# Nanobody variants against an HTH tetR-type domain-containing protein

The target is an HTH tetR-type domain-containing protein from Actinomycetes.

Target sequence: MSTDATPATDTRELIVAAAFTCFGRQGLQKATIVDIAKQAGVSRSTIYEYFSDKAAIVEACAEHASERFYREMAKAMDRGGTLEERLCAAAVFVTQARRVIASEKYFDEDAISLLLTKDAAVLLRECVEFFAPYLAAARLTGEVRKDLDVEAAGEWFARILFSLFSTPSPTLNLDDPDVTAEFVRAHVVRGFASERPRRR

Starting nanobody, numbered sequentially along the chain: EVQLVESGGGVVQPGGSLRLSCAASGFISFDGFNYWYRQAAGIERELIAAIYRTGSGAYVDSVKGRFTISRDNSENTMYLQMNSLRAEDTGLYYCATVVYLRRHSVRTYWGQGTLVTVSS

Predicted structure:
């Protein structure tokens, strides 16, 4: 993993990055605090200054993964010029991220499912907060109806993204970005559109 | 500590101009999606301008053509240039940004507001 966000990396970030490497190489159960310390180039004592146990490191990895996920999704969305393009890009990002994660040697579908259910309320709220400003700005430009409940629309879209990430489609190849984009365009974004007649 | 600090508010005559600034400190960066809200007395805050990572802006109808949102990433500052000010532009102006922090995966941060008064 290469990060270009900062030239200087603090020790906590080093430990988290090392943990990702160990988990990817050995799996969650097999990787130990000793392995992570060795990978990070720090002592076990140093790890315990930041984390009480391996579970705390796993939690920090999950938080780091979530932060990076939203940052990269925003980059993909910001290439679009319209709300429709941005929301389609978000959905494609989600299904492509699932493909990458699912191809990992130590992919743990049960751990992912547990995360998405155990912490669901928090994750959903964060996703709503992420999308709400995009929807509010789209109301300014007239891309969506003026009476759109931004928070509710954001929650609706977030629930669709969670479903696209977690649940295989019985009829659609969601691995195909064009299929995913059309699904969102046809069945989600059109419900947000303005219904006001043009005036002449 | 993480803060957004607005400045540049004041008293101005109708038709005048003001430039509001929003300076970010701590881990906040204006390289993403950022926006300005306005609150008149007794009214809920309303989103009036937004800037995308690309630099393009979106505006509510009442300010289009008069207000311009911009940013200077080298100074970590966002701006709202307000021209042709009207009495109805009077209010408290807030900047806001969405921050992607590790322990707060996605969180909106708000400034304290800067007062703009347009009076004849």
């Amino acid at each position: 993993m290469s990060t270009d966000a900062t030239p200087a990396t603090d020790t906590r970030e080093l430990i988290v990055a090392a943990a990702f490497t160990c988990f990817g190489r050995q799996g969650l159960q097999k990787a130990t605090i000793v392995d992570i310390a060795k990978q990070a180039g720090v002592s076990r004592s140093t790890i315990y200054e930041y984390f009480s146990d391996k579970a705390a490191i796993v939690e920090a990895c999950a938080e780091h993964a979530s932060e990076r996920f939203y940052r990269e999704m925003a980059k993909a969305m910001d290439r679009g010029g319209t709300l429709e393009e941005r929301l389609c890009a978000a959905a494609v990002f989600v299904t492509q991220a699932r493909r990458v994660i699912a191809s990992e040697k130590y992919f743990d579908e049960d751990a992912i499912s547990l995360l998405l259910t155990k912490d669901a309320a928090v994750l959903l709220r964060e996703c709503v907060e992420f999308f709400a400003p995009y929807l509010a700005a789209a109301r300014l430009t007239g891309e969506v109806r003026k009476d759109l409940d931004v928070e509710a629309a954001g929650e609706w879209f977030a629930r669709i993204l969670f479903s696209l990430f977690s649940t295989p489609s019985p009829t659609l190849n969601l691995d195909d970005p064009d299929v995913t984009a059309e699904f969102v365009r046809a069945h989600v974004v059109r419900g947000f559109a303005s219904e006001r007649p043009r005036r002449r | 500590e993480v803060q957004l600090v607005e400045s540049g508010g004041g008293v101005v005559q109708p038709g005048g101009s003001l430039r509001l600034s929003c300076a970010a400190s701590g881990f906040i960066s204006f390289d993403g999606f950022n926006y300005w809200y306005r609150q008149a007395a007794g009214i809920e805050r309303e989103l009036i301008a937004a800037i995308y990572r690309t630099g393009s802006g979106a505006y509510v109808d009442s300010v289009k053509g008069r207000f311009t949102i911009s940013r200077d990433n080298s100074e970590n500052t966002m701006y709202l240039q307000m021209n042709s000010l009207r009495a109805e532009d009077t209010g408290l102006y807030y900047c806001a940004t969405v921050v992607y922090l590790r322990r707060h995966s996605v969180r909106t941060y708000w400034g304290q507001g800067t007062l703009v008064t347009v009076s004849s």

All structures and outcomes here come from comparing computed models of the complex, and none is measured.

## 1. F33V

Q: What does F33V, in the nanobody's CDR1, do to predicted binding?

A: It reduces it. In the starting design, which is the current lead, Phe33 rests against the target's helical residues Pro133, Tyr134 and Ala137. With valine, the nanobody cannot be placed reliably, possibly because a short, branched side chain cannot cover the surface that the ring does.

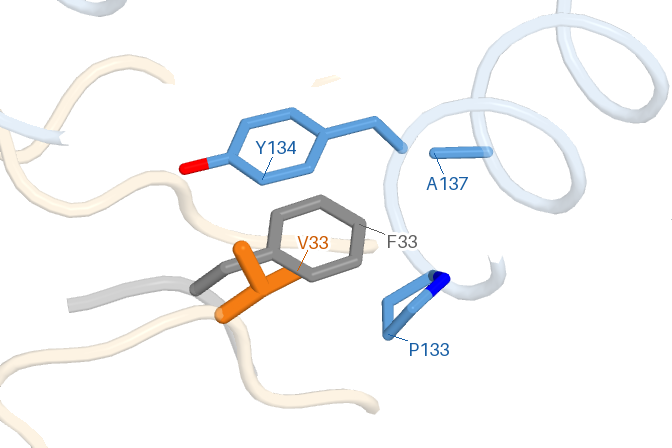
F33V near the target's Pro133, Tyr134 and Ala137, with the old side chain gray, the new one orange and target residues blue. Here and below, any dashes link polar atoms that lie close in one sampled model; the text counts only contacts that most of the models share.

## 2. R102N

Q: How does the CDR3 swap R102N fare?

A: The mutant underperforms in silico. Arg102 lies against the target's Glu13 and His64 and forms a salt bridge with Glu13, though it also sits near the positive Arg12. Neutral asparagine leaves the binding mode uncertain. Losing the salt bridge may cost more than easing the repulsion returns.

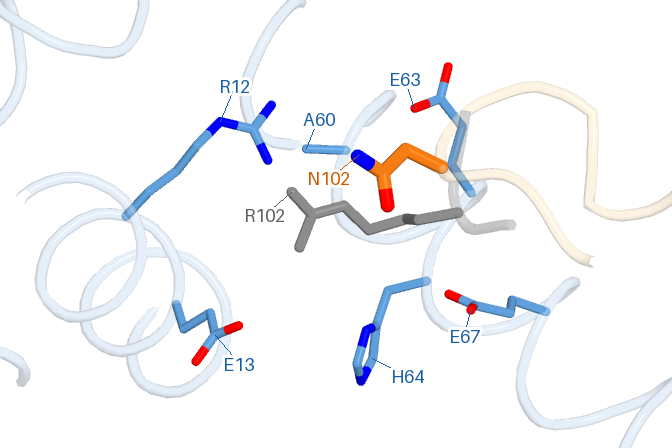
R102N with the target's Arg12, Glu13, Glu63 and His64.

## 3. Y59T

Q: Y59T trades a CDR2 ring for a small polar side chain. What follows?

A: Computed binding goes down. Tyr59 only grazes the target's Leu140, yet the mutant has no dependable modelled position. So light a contact does not explain the result.

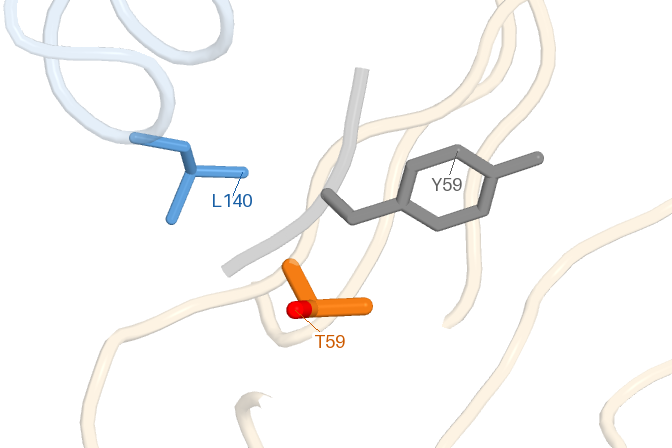
Y59T beside the target's Leu140.

## 4. A58M

Q: What happens when A58M lengthens a CDR2 side chain?

A: The swap is predicted to destabilize the complex. Ala58 sits against the target's Leu140, and with methionine no convincing arrangement emerges. Methionine suits leucine chemically, so lack of room is a plausible cause.

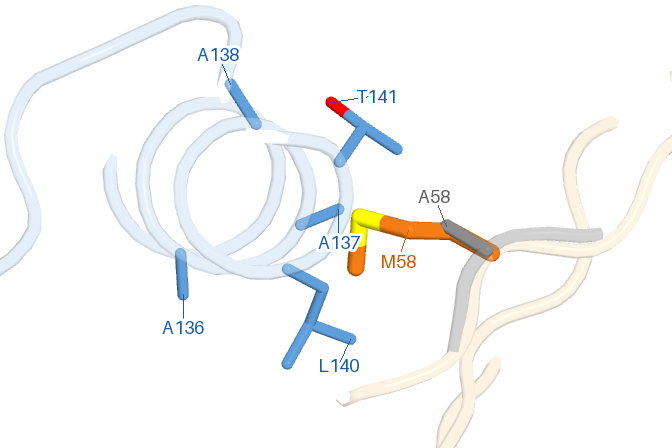
A58M laid onto the current lead's pose, near the target's Ala137, Leu140 and Thr141.

## 5. Y52K+Y100P

Q: How does Y52K+Y100P, spanning CDR2 and CDR3, compare with the current lead?

A: It is a poorer predicted binder. Tyr52 lies against the target's Arg86 and Ala137, and Tyr100 against the target's Tyr70 and Phe130. The mutant's placement is unresolved. Lysine could repel Arg86 and proline could distort CDR3, but this pair cannot separate the effects.

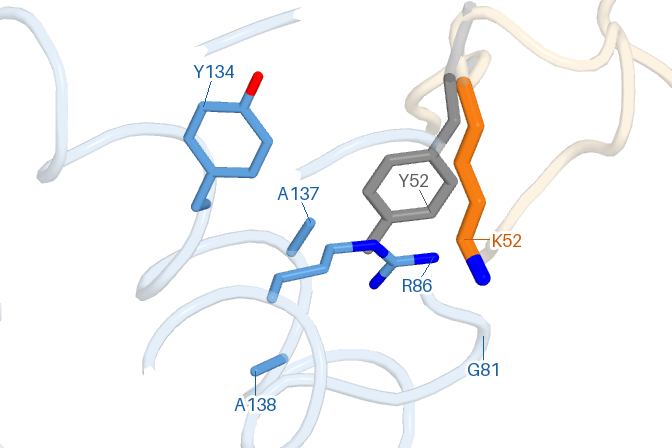
Y52K laid onto the current lead's pose, near the target's Arg86, Tyr134 and Ala137.

## 6. R107K

Q: What comes of exchanging one positive CDR3 residue for another in R107K?

A: Predicted binding is essentially unchanged, and the swap is not kept. Neither side chain makes lasting contact with the target, which probably explains the tolerance. The nanobody's Arg103 is no longer near the target's Arg12, with no evident benefit.

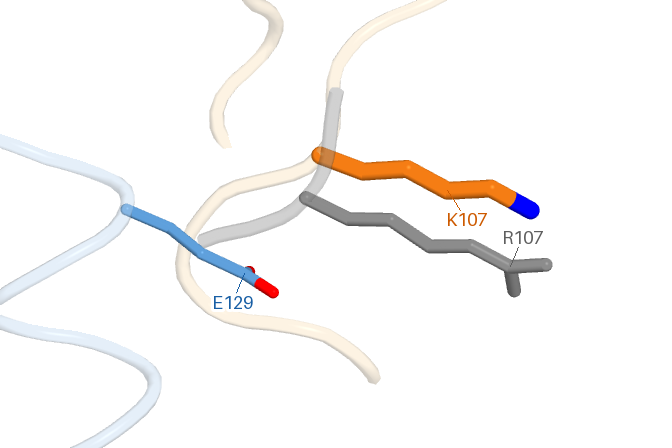
R107K with the target's Glu129.

## 7. Y52N

Q: What is the effect of Y52N in CDR2?

A: Predicted binding is reduced. Tyr52 meets the target's Arg86 and Ala137, whereas the asparagine mutant gives no trustworthy complex. Both mutants lacking this tyrosine underperform, suggesting that its broad ring is useful against the arginine side chain and the alanine methyl group.

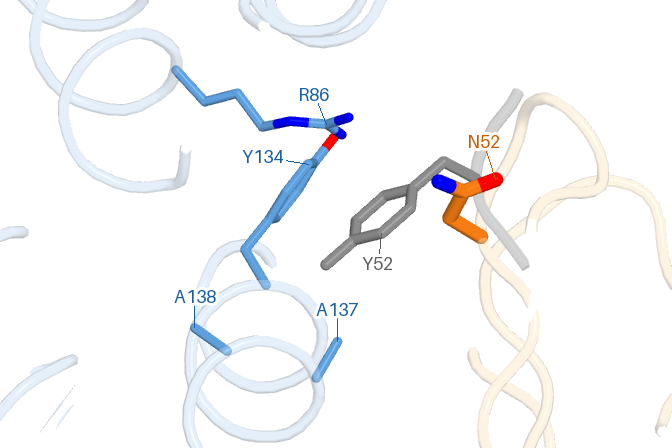
Y52N with the target's Arg86, Tyr134, Ala137 and Ala138.

## 8. R103D

Q: R103D reverses a charge in CDR3. How does the mutant do?

A: It underperforms in silico. Arg103 sits near the target's Arg12, so aspartate might seem a natural partner, but the mutant finds no well-defined position. The target's Glu63 and Glu126 are also in this region and may disfavor another negative charge.

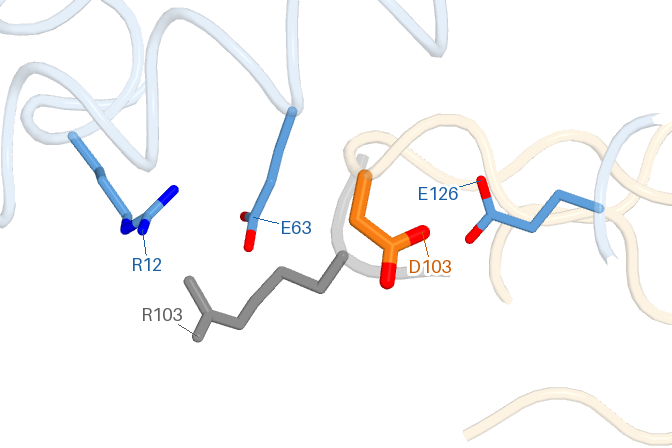
R103D laid onto the current lead's pose, with the target's Arg12, Glu63 and Glu126.

## 9. A58W+S105L

Q: What results from A58W+S105L, which enlarges side chains in CDR2 and CDR3?

A: Computed binding goes down. Ala58 touches the target's Leu140, while Ser105 hydrogen-bonds to the target's Ser66 and lies against Glu126. The mutant's contacts cannot be read with confidence. Tryptophan may be too bulky, as methionine seems to be, and leucine lacks serine's hydroxyl. Either swap could be responsible.

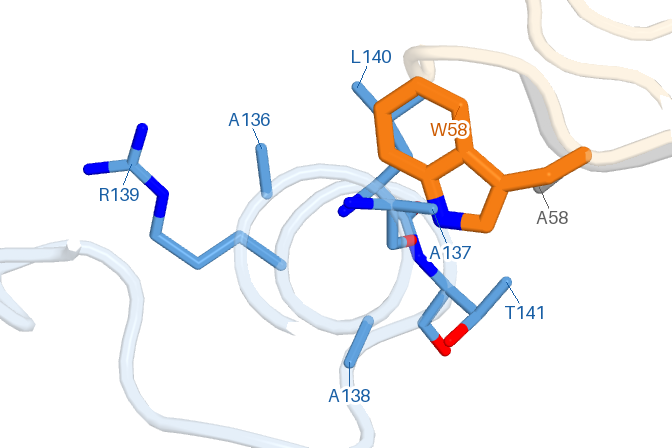
A58W laid onto the current lead's pose, near the target's Ala136, Ala137 and Leu140.

## 10. L101N

Q: How does L101N, a hydrophobic-to-polar swap in CDR3, fare?

A: It outperforms the starting design in silico and becomes the current lead. Leucine and asparagine both merely brush the target's Glu67, so the contacts do not account for the gain. A polar residue may simply suit this lightly engaged loop position better.

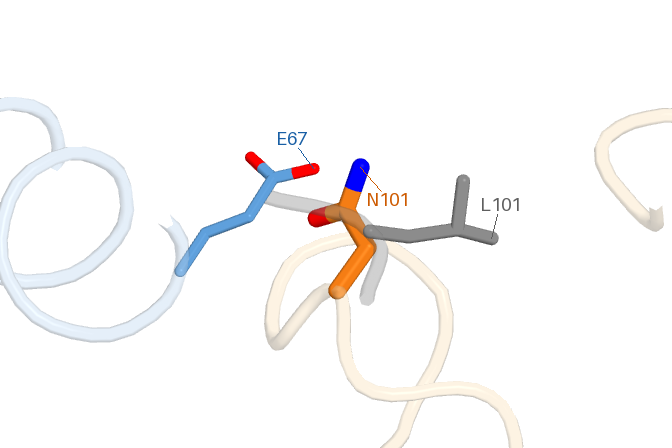
L101N beside the target's Glu67.

## 11. Y100H

Q: With Asn101 in place, what does the neighboring swap Y100H do?

A: Predicted binding is greatly reduced. In the current lead, Tyr100 rests on the target's Phe130, and histidine does too. The smaller, more polar ring may cover it less well in this setting, but the contacts alone do not explain so large a drop.

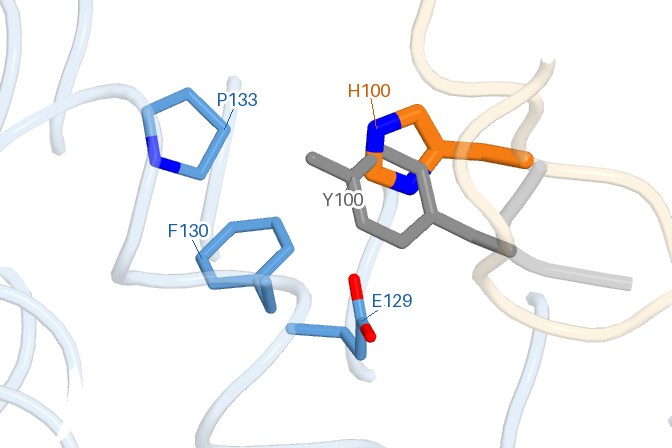
Y100H with the target's Glu129, Phe130 and Pro133.

## 12. V106F

Q: What happens when V106F puts an aromatic ring further along CDR3?

A: The swap is predicted to stabilize the complex and joins L101N in the current lead. Before it, Val106 lies against the target's Glu126. Phe106 reaches the target's Tyr70, Glu126, Glu129 and Phe130 and adds a backbone hydrogen bond to Glu129. The ring probably fills space between the helices that valine leaves open.

Other nanobody residues adjust. Tyr100 leaves the target's Phe130 and hydrogen-bonds to Glu126 and the backbone of Glu63, while Phe33 loses touch with the target's Ala137.

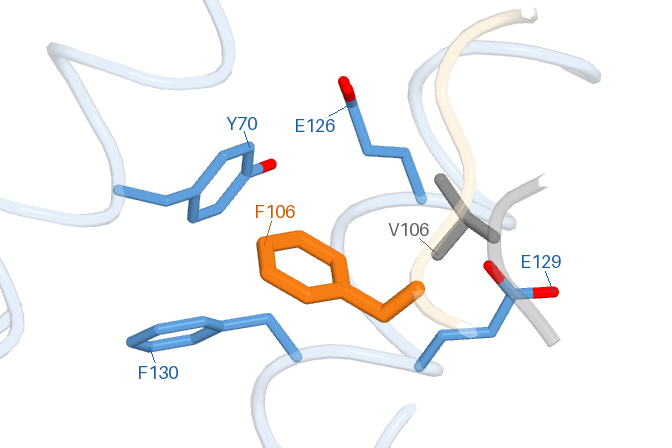
V106F with the target's Tyr70, Glu126, Glu129 and Phe130.

## 13. F106Y

Q: F106Y adds a hydroxyl to that ring. What is the result?

A: The mutant is a far poorer predicted binder. Tyr106 keeps the backbone hydrogen bond and the contacts with the target's Glu129 and Phe130, but loses Tyr70 and Glu126. The nanobody's Tyr100 also loses its bond to the target's Glu63 backbone. The hydroxyl may not fit this snug site, pushing the ring aside.

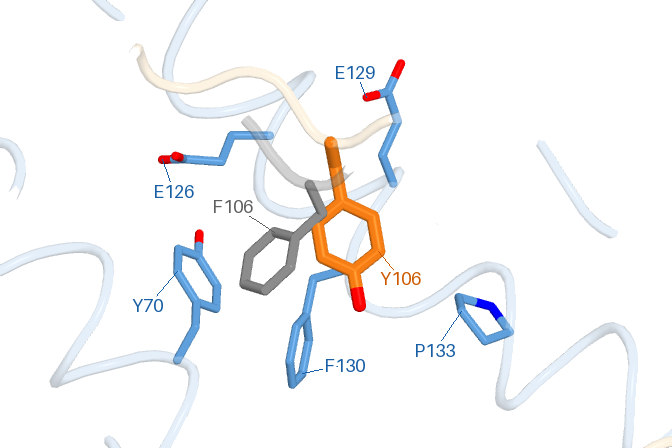
F106Y with the target's Tyr70, Glu126, Glu129 and Phe130.

## 14. Y100S

Q: How does Y100S, which keeps a hydroxyl on a shorter CDR3 side chain, compare?

A: Computed binding goes down sharply. Tyr100 lies along the target's Ser66, Glu67 and Glu126 and hydrogen-bonds to Glu126 and the Glu63 backbone. Serine holds no consistent contact, apparently lacking the reach. The nanobody's Val98 also parts from the target's Pro133.

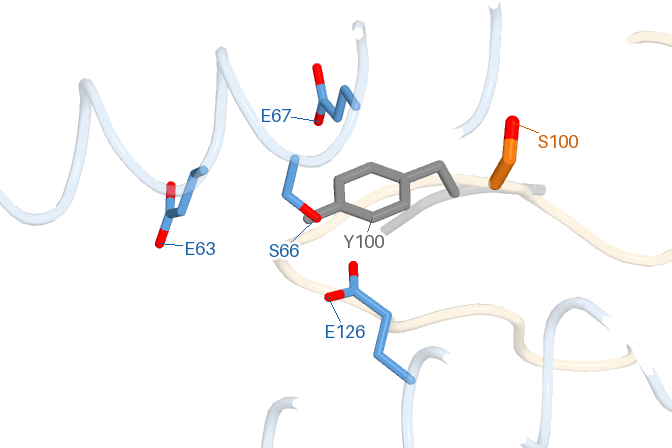
Y100S with the target's Glu63, Ser66, Glu67 and Glu126.

## 15. Y100R+F106R

Q: What does Y100R+F106R, placing two more arginines in CDR3, do?

A: It underperforms the current lead in silico. Arg100 forms salt bridges with the target's Glu63 and Glu126, hydrogen-bonds to Ser66 and touches Glu67. Arg106 also pairs with the target's Glu126 and retains Glu129 and Phe130, but loses Tyr70. The nanobody's Val98 comes away from the target's Pro133.

Salt bridges must repay the cost of stripping water from their charges, and here they may not offset the lost packing. Neither swap is tested alone.

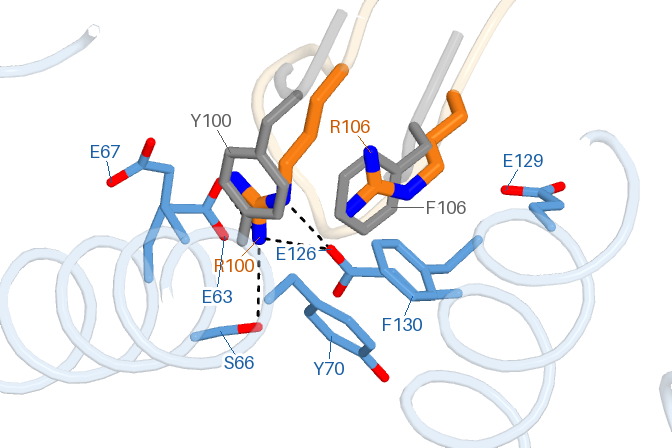
Y100R+F106R with the target's Glu63, Ser66, Tyr70, Glu126, Glu129 and Phe130.

## 16. Y100H+R103G

Q: How does the CDR3 pair Y100H+R103G fare?

A: Predicted binding is improved, and both swaps enter the current lead. His100 keeps a hydrogen bond to the target's Glu126 and settles against Tyr70, giving up tyrosine's contacts with Glu63, Ser66 and Glu67. Where Arg103 makes a backbone hydrogen bond to the target's Glu63, Gly103 only skims that residue and the target's Val122.

Y100H alone does much worse in mutant 11, but that design has Val106 as well as Arg103. Glycine may let the loop bend differently, or Phe106 may relieve position 100 of covering the target's Phe130. The gain cannot be assigned to either swap.

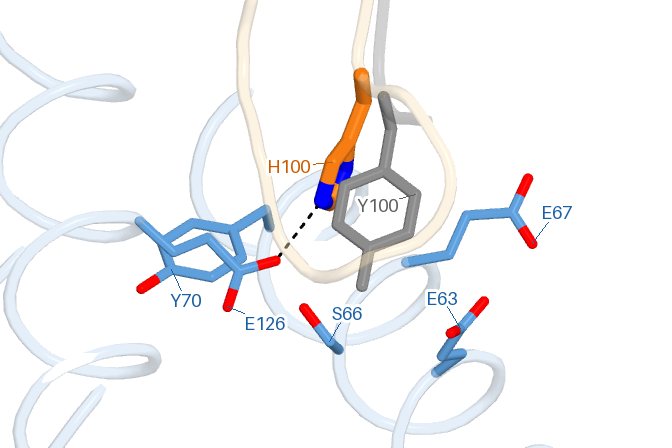
Y100H with the target's Glu63, Ser66, Glu67, Tyr70 and Glu126.

## 17. H104R

Q: What is the effect of H104R in CDR3?

A: Computed binding stays about level, so histidine is retained. His104 hydrogen-bonds to the target's Glu59 and Glu126 and nestles against Ala62, Glu63, Val122 and Leu123. Arginine forms salt bridges with the target's Glu59 and Asp119 and reaches Ser66, but loses Leu123 and the hydrogen bond to Glu126. The gains and losses appear to cancel.

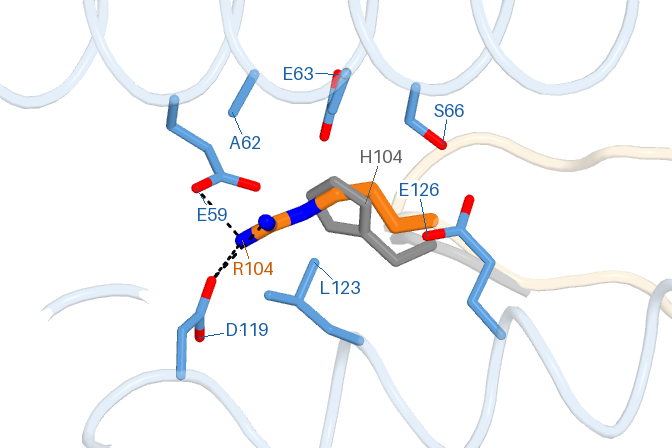
H104R with the target's Glu59, Ala62, Asp119, Leu123 and Glu126.

## The best design and what the target favors

The best design is mutant 16, which carries Y100H+L101N+R103G+V106F relative to the start. It is a far better predicted binder than the starting nanobody, and its interface is modelled with confidence.

Final sequence: EVQLVESGGGVVQPGGSLRLSCAASGFISFDGFNYWYRQAAGIERELIAAIYRTGSGAYVDSVKGRFTISRDNSENTMYLQMNSLRAEDTGLYYCATVVHNRGHSFRTYWGQGTLVTVSS

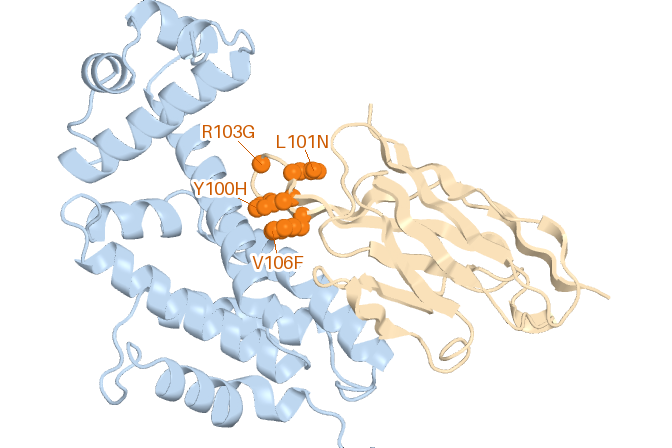
The whole final complex, with the target pale blue, the nanobody pale orange and the side chains that differ from the start as orange spheres.

The predictions favor a CDR3 that combines close packing with hydrogen bonds across the target's acidic helices. Phenylalanine is the best residue tried at nanobody position 106, against the target's Tyr70 and Phe130. Alongside it, position 100 suits a ring that can hydrogen-bond to the target's Glu126: tyrosine, or histidine when Gly103 is also present. Position 104 accepts histidine or arginine facing the target's Glu59, and asparagine is preferred to leucine at 101.

Outside CDR3, they favor keeping aromatic Phe33 on the target's Pro133 and Tyr134, aromatic Tyr52 on its Arg86 and Ala137, and small Ala58 beside its Leu140. The nanobody's Tyr35, Leu47 and Arg53 also contribute, the last through a salt bridge with the target's Asp78, though no mutant tests them.

The predictions argue against bulk at nanobody position 58, smaller side chains at 33 and 52, serine at 100 and a ring hydroxyl at 106. In the starting background, Y59T, R102N and R103D are also disfavored. Although the site is rich in glutamate, replacing the rings at 100 and 106 together with arginines lowers predicted binding, which suggests that fit matters here at least as much as opposite charge.